Designing a minibinder against an archaeal cofactor biosynthesis protein

The binder covers a patch of the target made up of a loop rich in threonine and serine and the helices nearby, where nonpolar side chains lie among lysines, a histidine and an asparagine. The target is an archaeal dinitrogenase iron-molybdenum cofactor biosynthesis domain-containing protein, and the binder is a helical miniprotein of 84 residues. All structures and outcomes here are computed predictions, plausible but untested by experiment.

Target sequence: MTNKVGIPVNGSNVSGPGEGTEIHIFEVENTKYKLVESYENPAIKATSTRGIHMLKSVLSKNVNAIIVSEIGAPGVNFLKNKIKIYYANNMNENEAMEFYINSKLEEITVATHESPHHDGNTHKL

Starting binder: SIITLKDLKEELAEIDEIIEEFKKQGDPSALKEFLTQVVSELKKLLEEVEKEAEEDEEDDEELKQIAKELKKFMKKLKKEIKKL

Here is the predicted structure of the unmutated complex.
Amino acid sequence: MTNKVGIPVNGSNVSGPGEGTEIHIFEVENTKYKLVESYENPAIKATSTRGIHMLKSVLSKNVNAIIVSEIGAPGVNFLKNKIKIYYANNMNENEAMEFYINSKLEEITVATHESPHHDGNTHKL
Amino acid sequence: SIITLKDLKEELAEIDEIIEEFKKQGDPSALKEFLTQVVSELKKLLEEVEKEAEEDEEDDEELKQIAKELKKFMKKLKKEIKKL
Repeated sequence: MTNKVGIPVNGSNVSGPGEGTEIHIFEVENTKYKLVESYENPAIKATSTRGIHMLKSVLSKNVNAIIVSEIGAPGVNFLKNKIKIYYANNMNENEAMEFYINSKLEEITVATHESPHHDGNTHKL
Repeated sequence: SIITLKDLKEELAEIDEIIEEFKKQGDPSALKEFLTQVVSELKKLLEEVEKEAEEDEEDDEELKQIAKELKKFMKKLKKEIKKL
């Protein structure tokens, strides 16, 4: 069985969609994986909706899943019914892929955090 | 880095495509949340563009045009939010 997994990374560390400097695409065959593409995350050059720009980019690579260290509600909603989202807590990409192929990563169905909304608004804090 | 007017228009067009996709999902709360975040982010960009346009370098007609496009698009989105 072959599938593809997209990961936003800072160096080798799994990041959120808009925070990664690169996007790495891995191809998975049974118990093995290999890096098949590495490219600059378009979120770096975006002026708004950075996370969504990353997600659109990775979808164009026909991935079956992404692995992220965080993702906001707009990103989760954007990917609803398209691909699966997995959570990698404080992992580098190789650790994340090892956990992925062994079915040890938690699937995300709700946002892991709200967008940065720390401006003194007492209604939302 | 510096955004061009062309890149801005392409980005705004992509945002419009995303808006249409959210509308097809039939979830007004998800759409409202997305639009609200976009307006907030574009407001920050507009502030930066306006500051750069105020520099003594008065040949930045592109920056002024970018600010105009941002204001127009944000006004459109705010009207959409009000309907939800």

Each candidate is made from, and compared with, the incumbent, meaning the best design so far. Target residues are always marked as such; all others belong to the binder.

1. Problem: Glu10 and Ile19, in helix 1, have no lasting contact with the target. Does Glu10→Ala + Ile19→Val improve or worsen predicted binding? Solution: Neither; it looks neutral, and the starting design remains the incumbent. The new side chains also stay off the target, which probably explains the tolerance, although Glu11 loses its hydrogen bonds to target Thr47 and Ile18 its contact with target Lys56.

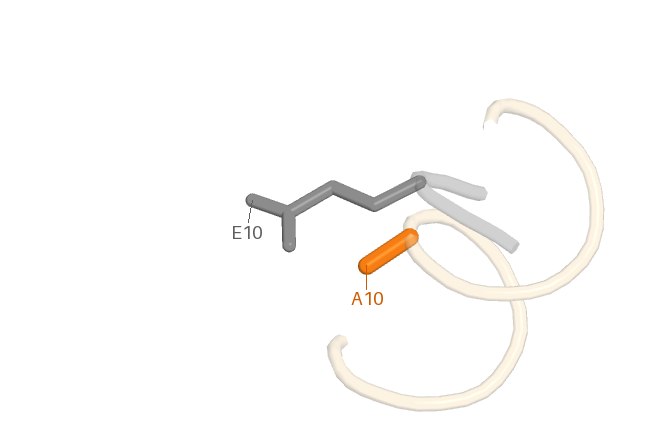
Glu10→Ala is shown with the old side chain gray and the new one orange; target residues, blue in close-ups, are too distant to appear here. Only one of the repeated predictions is pictured each time, with dashes for its possible hydrogen bonds; the text goes by what most predictions agree on, which may be fewer bonds.

2. Problem: In helix 2, Glu33 grazes target Ala73 and Asn77, while Glu41 rests on target Ser48 and hydrogen-bonds to the backbone of target Thr49. Determine whether Glu33→His + Glu41→Ala retains, exceeds or falls short of the incumbent's predicted binding. Solution: It falls short and is dropped. No reliable bound arrangement emerges. Alanine cannot make the glutamate's hydrogen bond, a plausible cause, though the two mutations are not tested separately.

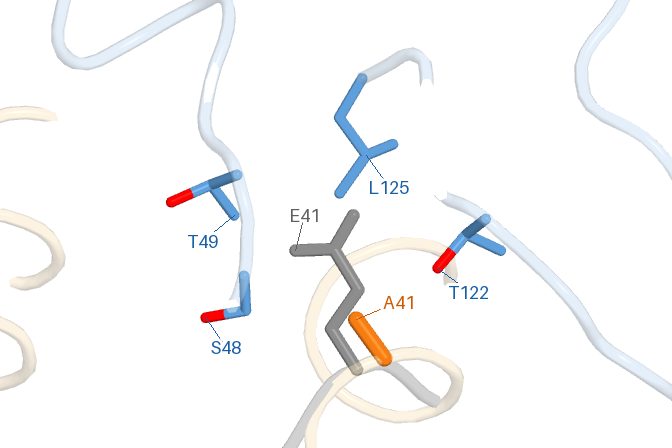
Glu41→Ala is shown with target Ser48, Thr49, Thr122 and Leu125.

3. Problem: Gln25 in helix 1 hydrogen-bonds to the backbone of target Asn77. In helix 2, Ala30 touches that same asparagine, Phe34 lies against target Thr49, and Glu41 holds target Ser48 and Thr49. What does Gln25→Asp + Ala30→Ser + Phe34→Asn + Glu41→Thr do to computed affinity? Solution: It lowers it, so the incumbent stays. The binder's placement becomes uncertain. Shorter side chains may fail to reach their partners, but no single mutation can be blamed.

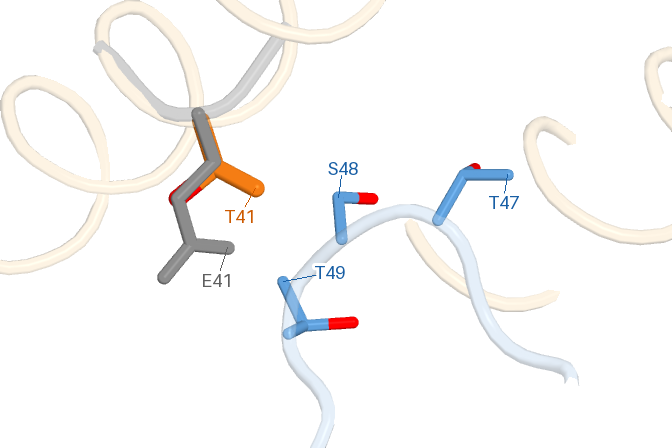
Glu41→Thr, with the variant laid onto the earlier design's pose, is shown beside target Thr47, Ser48 and Thr49.

4. Problem: Leu45 in helix 2 sits against target Thr47. Leu45→Tyr: keep or toss, as far as binding goes? Solution: Keep; predicted binding improves, and this candidate becomes the incumbent. Tyr45 meets the same threonine, while Glu14 and Glu17 now pack against target Lys56, and Phe34 against target Ile52. The broader ring may cover the target loop better and help seat both helices.

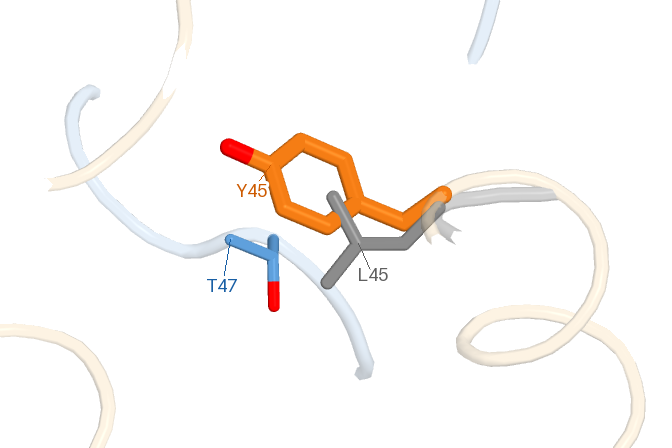
Leu45→Tyr is shown with target Thr47.

5. Problem: In helix 1, Glu14 touches target His53 and Lys56, and Glu21 touches target Phe78. In helix 2, Phe34 covers target Thr49 and Ile52, and Tyr45 covers target Thr47. Is Glu14→Asp + Glu21→Arg + Phe34→Pro + Tyr45→Phe predicted to bind more strongly? Solution: No, it is predicted to bind far more weakly and is discarded. Its contacts cannot be assigned with confidence. Proline is a natural suspect, since it removes an aromatic ring and tends to break helices, but the other mutations may contribute.

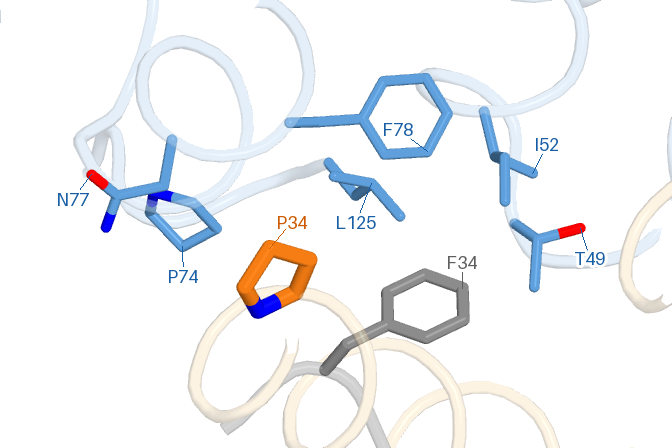
Phe34→Pro is shown with nearby target residues, including Thr49, Ile52 and Phe78.

6. Problem: Ile15 in helix 1 brushes target Ser48, Thr49 and His53, and Glu33 only skims target Ala73 and Asn77. Is the binder expected to bind better with Ile15→Thr + Glu33→Gln? Solution: Yes, far better, and both mutations enter the incumbent. Thr15 lightly touches target His53, while Gln33 lies against target Pro74 and hydrogen-bonds to target Asn77. A small hydroxyl-bearing residue may suit the polar surroundings of the histidine, and a neutral amide may be easier to bury than a carboxylate. Either or both could supply the gain.

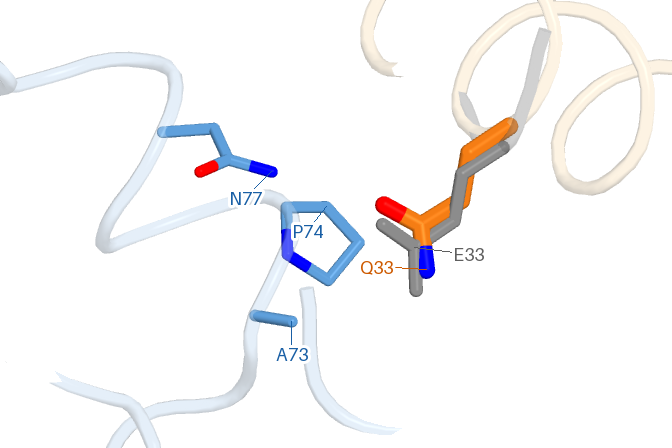
Glu33→Gln is shown with target Ala73, Pro74 and Asn77.

7. Problem: Ile3, in the loop before helix 1, leans on target Thr47. Can you tell whether Ile3→Val improves or worsens modelled binding? Solution: Neither; it looks neutral and is not adopted. Val3 still reaches the threonine, so isoleucine's extra carbon seems dispensable.

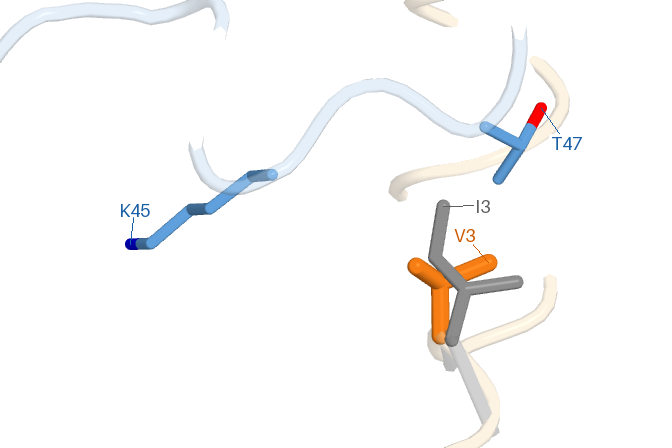
Ile3→Val is shown with target Lys45 and Thr47.

8. Problem: Ile3 touches target Thr47, and Glu14 touches target His53 and Lys56. Glu21 rests on target Phe78 and forms a salt bridge with target Lys82, while Gln33 engages target Pro74 and Asn77. Determine whether Ile3→Val + Glu14→Thr + Glu21→Asp + Gln33→Met retains, exceeds or falls short of the incumbent's computed binding. Solution: It exceeds it, and all four mutations carry forward. Val3 keeps target Thr47, Thr14 keeps target His53, and Met33 keeps target Pro74 but gives up the hydrogen bond. Asp21 stays on target Phe78 and moves its salt bridge to target Lys56. The shorter acid may pair well with that lysine, though its share of the gain is not isolated.

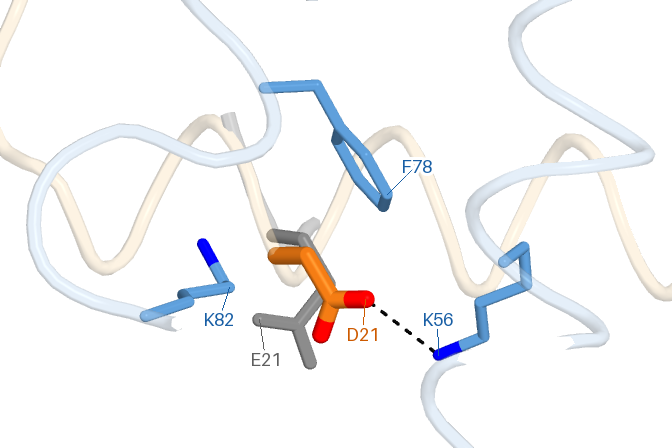
Glu21→Asp is shown with target Lys56, Phe78 and Lys82.

9. Problem: Asp7 in helix 1 just reaches target Lys45, and Glu41 still lies on target Ser48 and bonds to the backbone of target Thr49. What does Asp7→Gln + Glu41→Trp do to predicted affinity? Solution: It lowers it sharply, and the incumbent stands. No dependable picture of the complex results. Tryptophan cannot accept a hydrogen bond as glutamate does and may crowd the loop; losing the charge at position 7 could also matter.

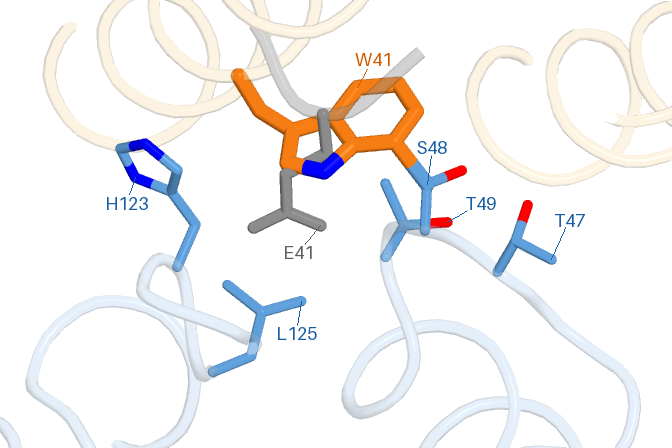
Glu41→Trp is shown with target residues including Thr47, Ser48 and Thr49.

10. Problem: In helix 1, Leu8 makes glancing contact with target Thr47, and Phe22 presses against target Asn77 and Phe78. Leu8→Ile + Phe22→Ala: keep or toss? Solution: Toss; modelled binding worsens greatly. The binder no longer has a well-defined position on the target. Removing the ring probably leaves a gap beside the target's phenylalanine, although the branched isoleucine might also disturb the helix.

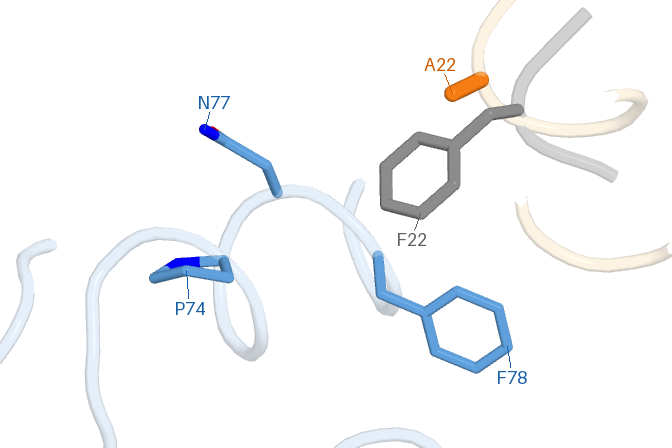
Phe22→Ala is shown with target Pro74, Asn77 and Phe78.

11. Problem: Glu11 in helix 1 nestles against target Ala46 and Thr47, hydrogen-bonding to that threonine's side chain and to the backbone of target Thr47 and Ser48. Is the Glu11→Met variant predicted to bind more strongly? Solution: No, its computed binding is far weaker, and it is rejected. Met11 touches target Ala46, Thr47 and His53 but makes none of those hydrogen bonds. Because this mutation comes alone, it is good evidence that the loop favors a polar partner here and that nonpolar contact is a poor substitute.

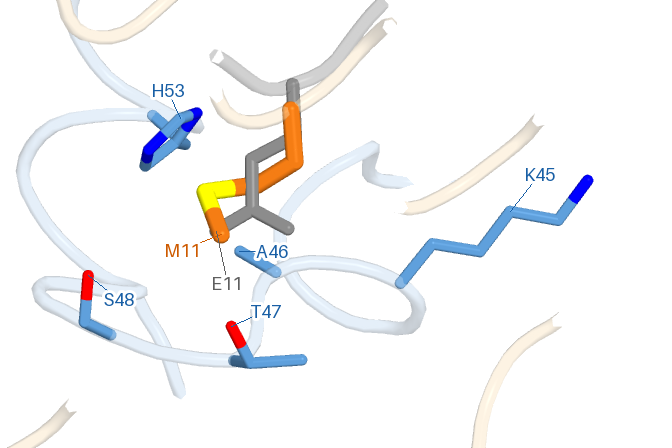
Glu11→Met is shown with target Lys45, Ala46, Thr47, Ser48 and His53.

12. Problem: Met33 rests on target Pro74, while Lys72 in helix 3 has no persistent target contact. Is the binder expected to bind better with Met33→Gln + Lys72→Ala? Solution: No, about the same, so the incumbent stays. Gln33 only brushes target Asn77, and Ala72 remains off the interface. The methionine's contact with the proline appears to be expendable.

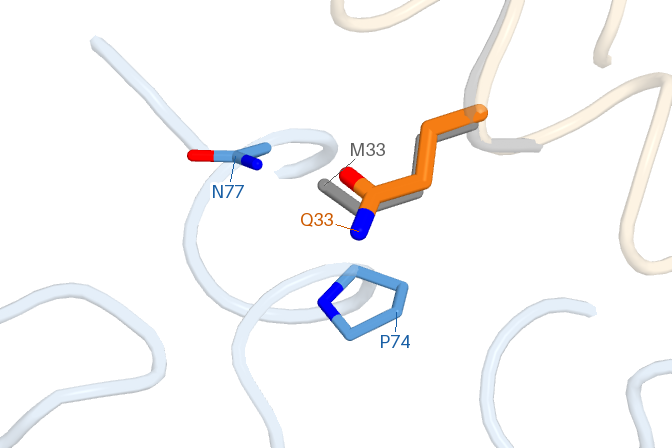
Met33→Gln is shown with target Pro74 and Asn77.

13. Problem: Lys32 in helix 2 makes no stable contact with the target, whereas its neighbor Met33 meets target Pro74. Does Lys32→Arg + Met33→Gln improve or worsen predicted binding? Solution: Neither; it looks neutral, and nothing carries forward. Arg32 finds no steady partner, and Gln33 grazes target Pro74 and Asn77. Exchanging one positive residue for another outside the interface probably changes little.

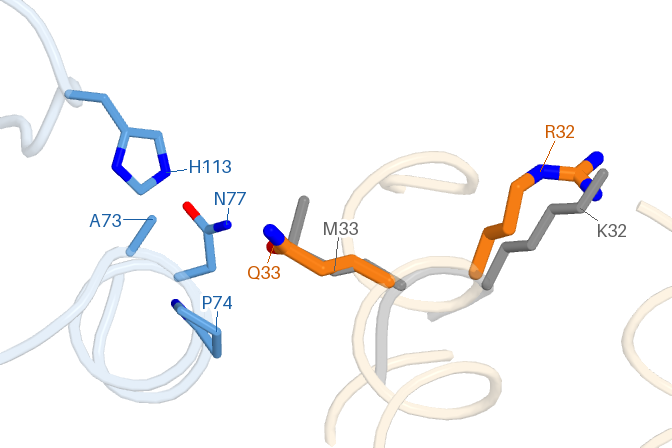
Lys32→Arg + Met33→Gln is shown with target Ala73, Pro74, Asn77 and His113.

14. Problem: Phe22 lies against target Asn77 and Phe78, and Gln25 hydrogen-bonds to their backbone. Phe34 covers target Thr49 and Ile52, and Glu41 holds target Ser48 and Thr49. Determine whether Phe22→Tyr + Gln25→Glu + Phe34→Trp + Glu41→Asp retains, exceeds or falls short of the incumbent's modelled binding. Solution: It falls far short and is set aside. Tyr22 keeps only target Phe78, and Glu25 trades the backbone bonds for a salt bridge with target Lys82. Trp34 keeps its packing and adds a hydrogen bond to target Thr49, while Asp41 preserves the glutamate's contacts. Elsewhere, target His53 loses its contact with Ile18 and a hydrogen bond that Thr15 makes in the incumbent. The losses may outweigh the gains, but the cause cannot be traced to one mutation.

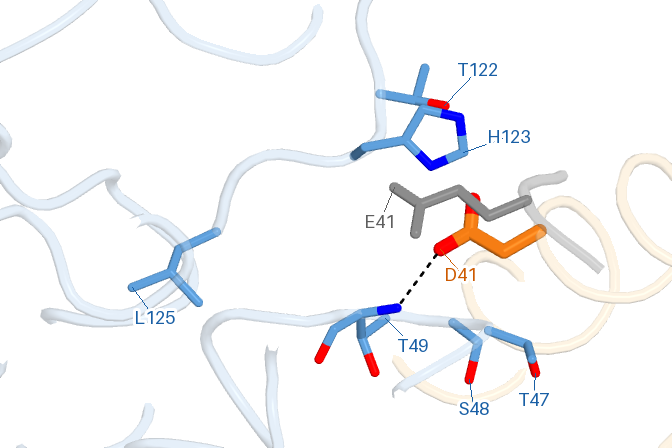
Glu41→Asp is shown with target residues including Thr47, Ser48 and Thr49.

15. Problem: Met33 in helix 2 still sits on target Pro74. What does Met33→Gln alone do to computed affinity? Solution: Nothing meaningful; it holds steady, and Met33 stays. Gln33 makes only faint contact with target Asn77, so this position seems to accept either neutral side chain. Since Ile3→Val is also neutral alone, the gain in candidate 8 probably comes from position 14, position 21 or both.

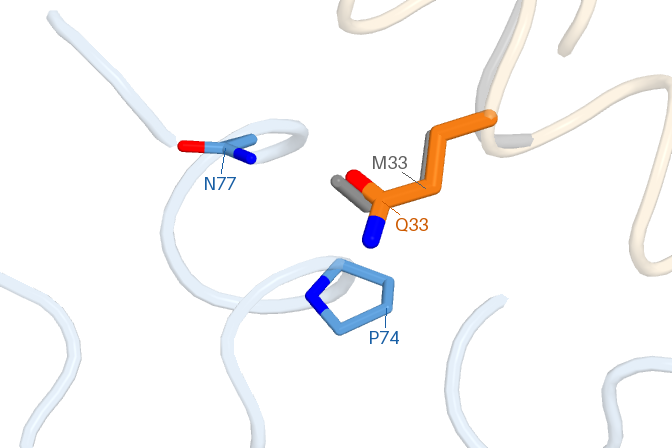
Met33→Gln is shown beside target Pro74 and Asn77.

16. Problem: Leu42 in helix 2 leans on target Ser48, and Glu69 in helix 3 has no regular partner on the target. Leu42→Gln + Glu69→Asp: keep or toss? Solution: Either; predicted binding is essentially unaffected, and the incumbent is retained. Gln42 skims target Thr47 and Ser48, Asp69 stays clear, and Ile18 loses touch with target His53. The leucine's contact apparently contributes little.

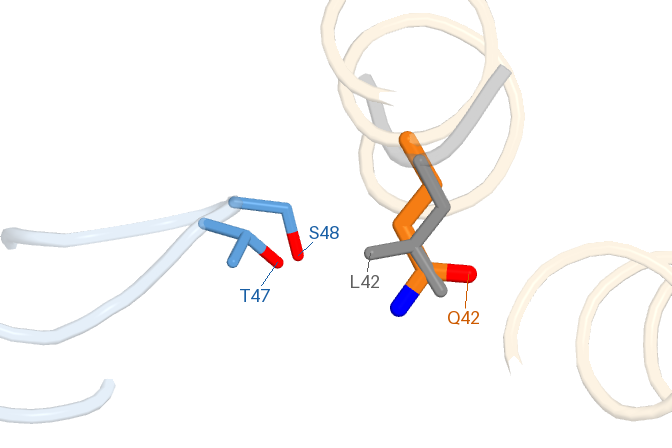
Leu42→Gln is shown with target Thr47 and Ser48.

The best design overall is candidate 8, which is predicted to bind far better than the start, with a confidently modelled interface. Its net mutations are Ile3→Val + Glu14→Thr + Ile15→Thr + Glu21→Asp + Glu33→Met + Leu45→Tyr.

Final binder: SIVTLKDLKEELATTDEIIEDFKKQGDPSALKMFLTQVVSELKKYLEEVEKEAEEDEEDDEELKQIAKELKKFMKKLKKEIKKL

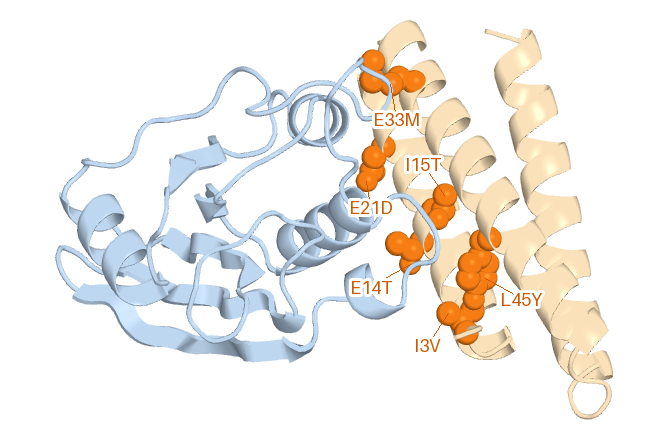
The final complex is shown with the target pale blue, the binder pale orange and the side chains that differ from the start as orange spheres.

What does this target want from a binder? Along the target loop from Ala46 to Thr49, the predictions favor hydrogen-bond acceptors that reach the backbone. Glu11 is the clearest case. Glu41 probably serves a similar role, since every candidate that changes it fares worse, though always alongside other mutations. Against target Thr47, tyrosine is favored over leucine at position 45.

Across the target helices, the favored designs keep nonpolar Ile18, Phe22 and Phe34 over the region around target Ile52 and Phe78, with the Gln25 amide bonding to backbone nearby. They place threonines at 14 and 15 beside target His53, acids at 17 and 21 near target Lys56, and uncharged glutamine or methionine at 33. These preferences rest mostly on contacts and grouped mutations. Positions 3, 10, 19, 32, 42, 69 and 72 tolerate the substitutions tried.

The predictions argue most directly against trading the hydrogen bonds of Glu11 for nonpolar contact. With less certainty, they also discourage replacing Glu41 or Gln25, stripping the rings from positions 22 and 34, and putting proline inside an interface helix.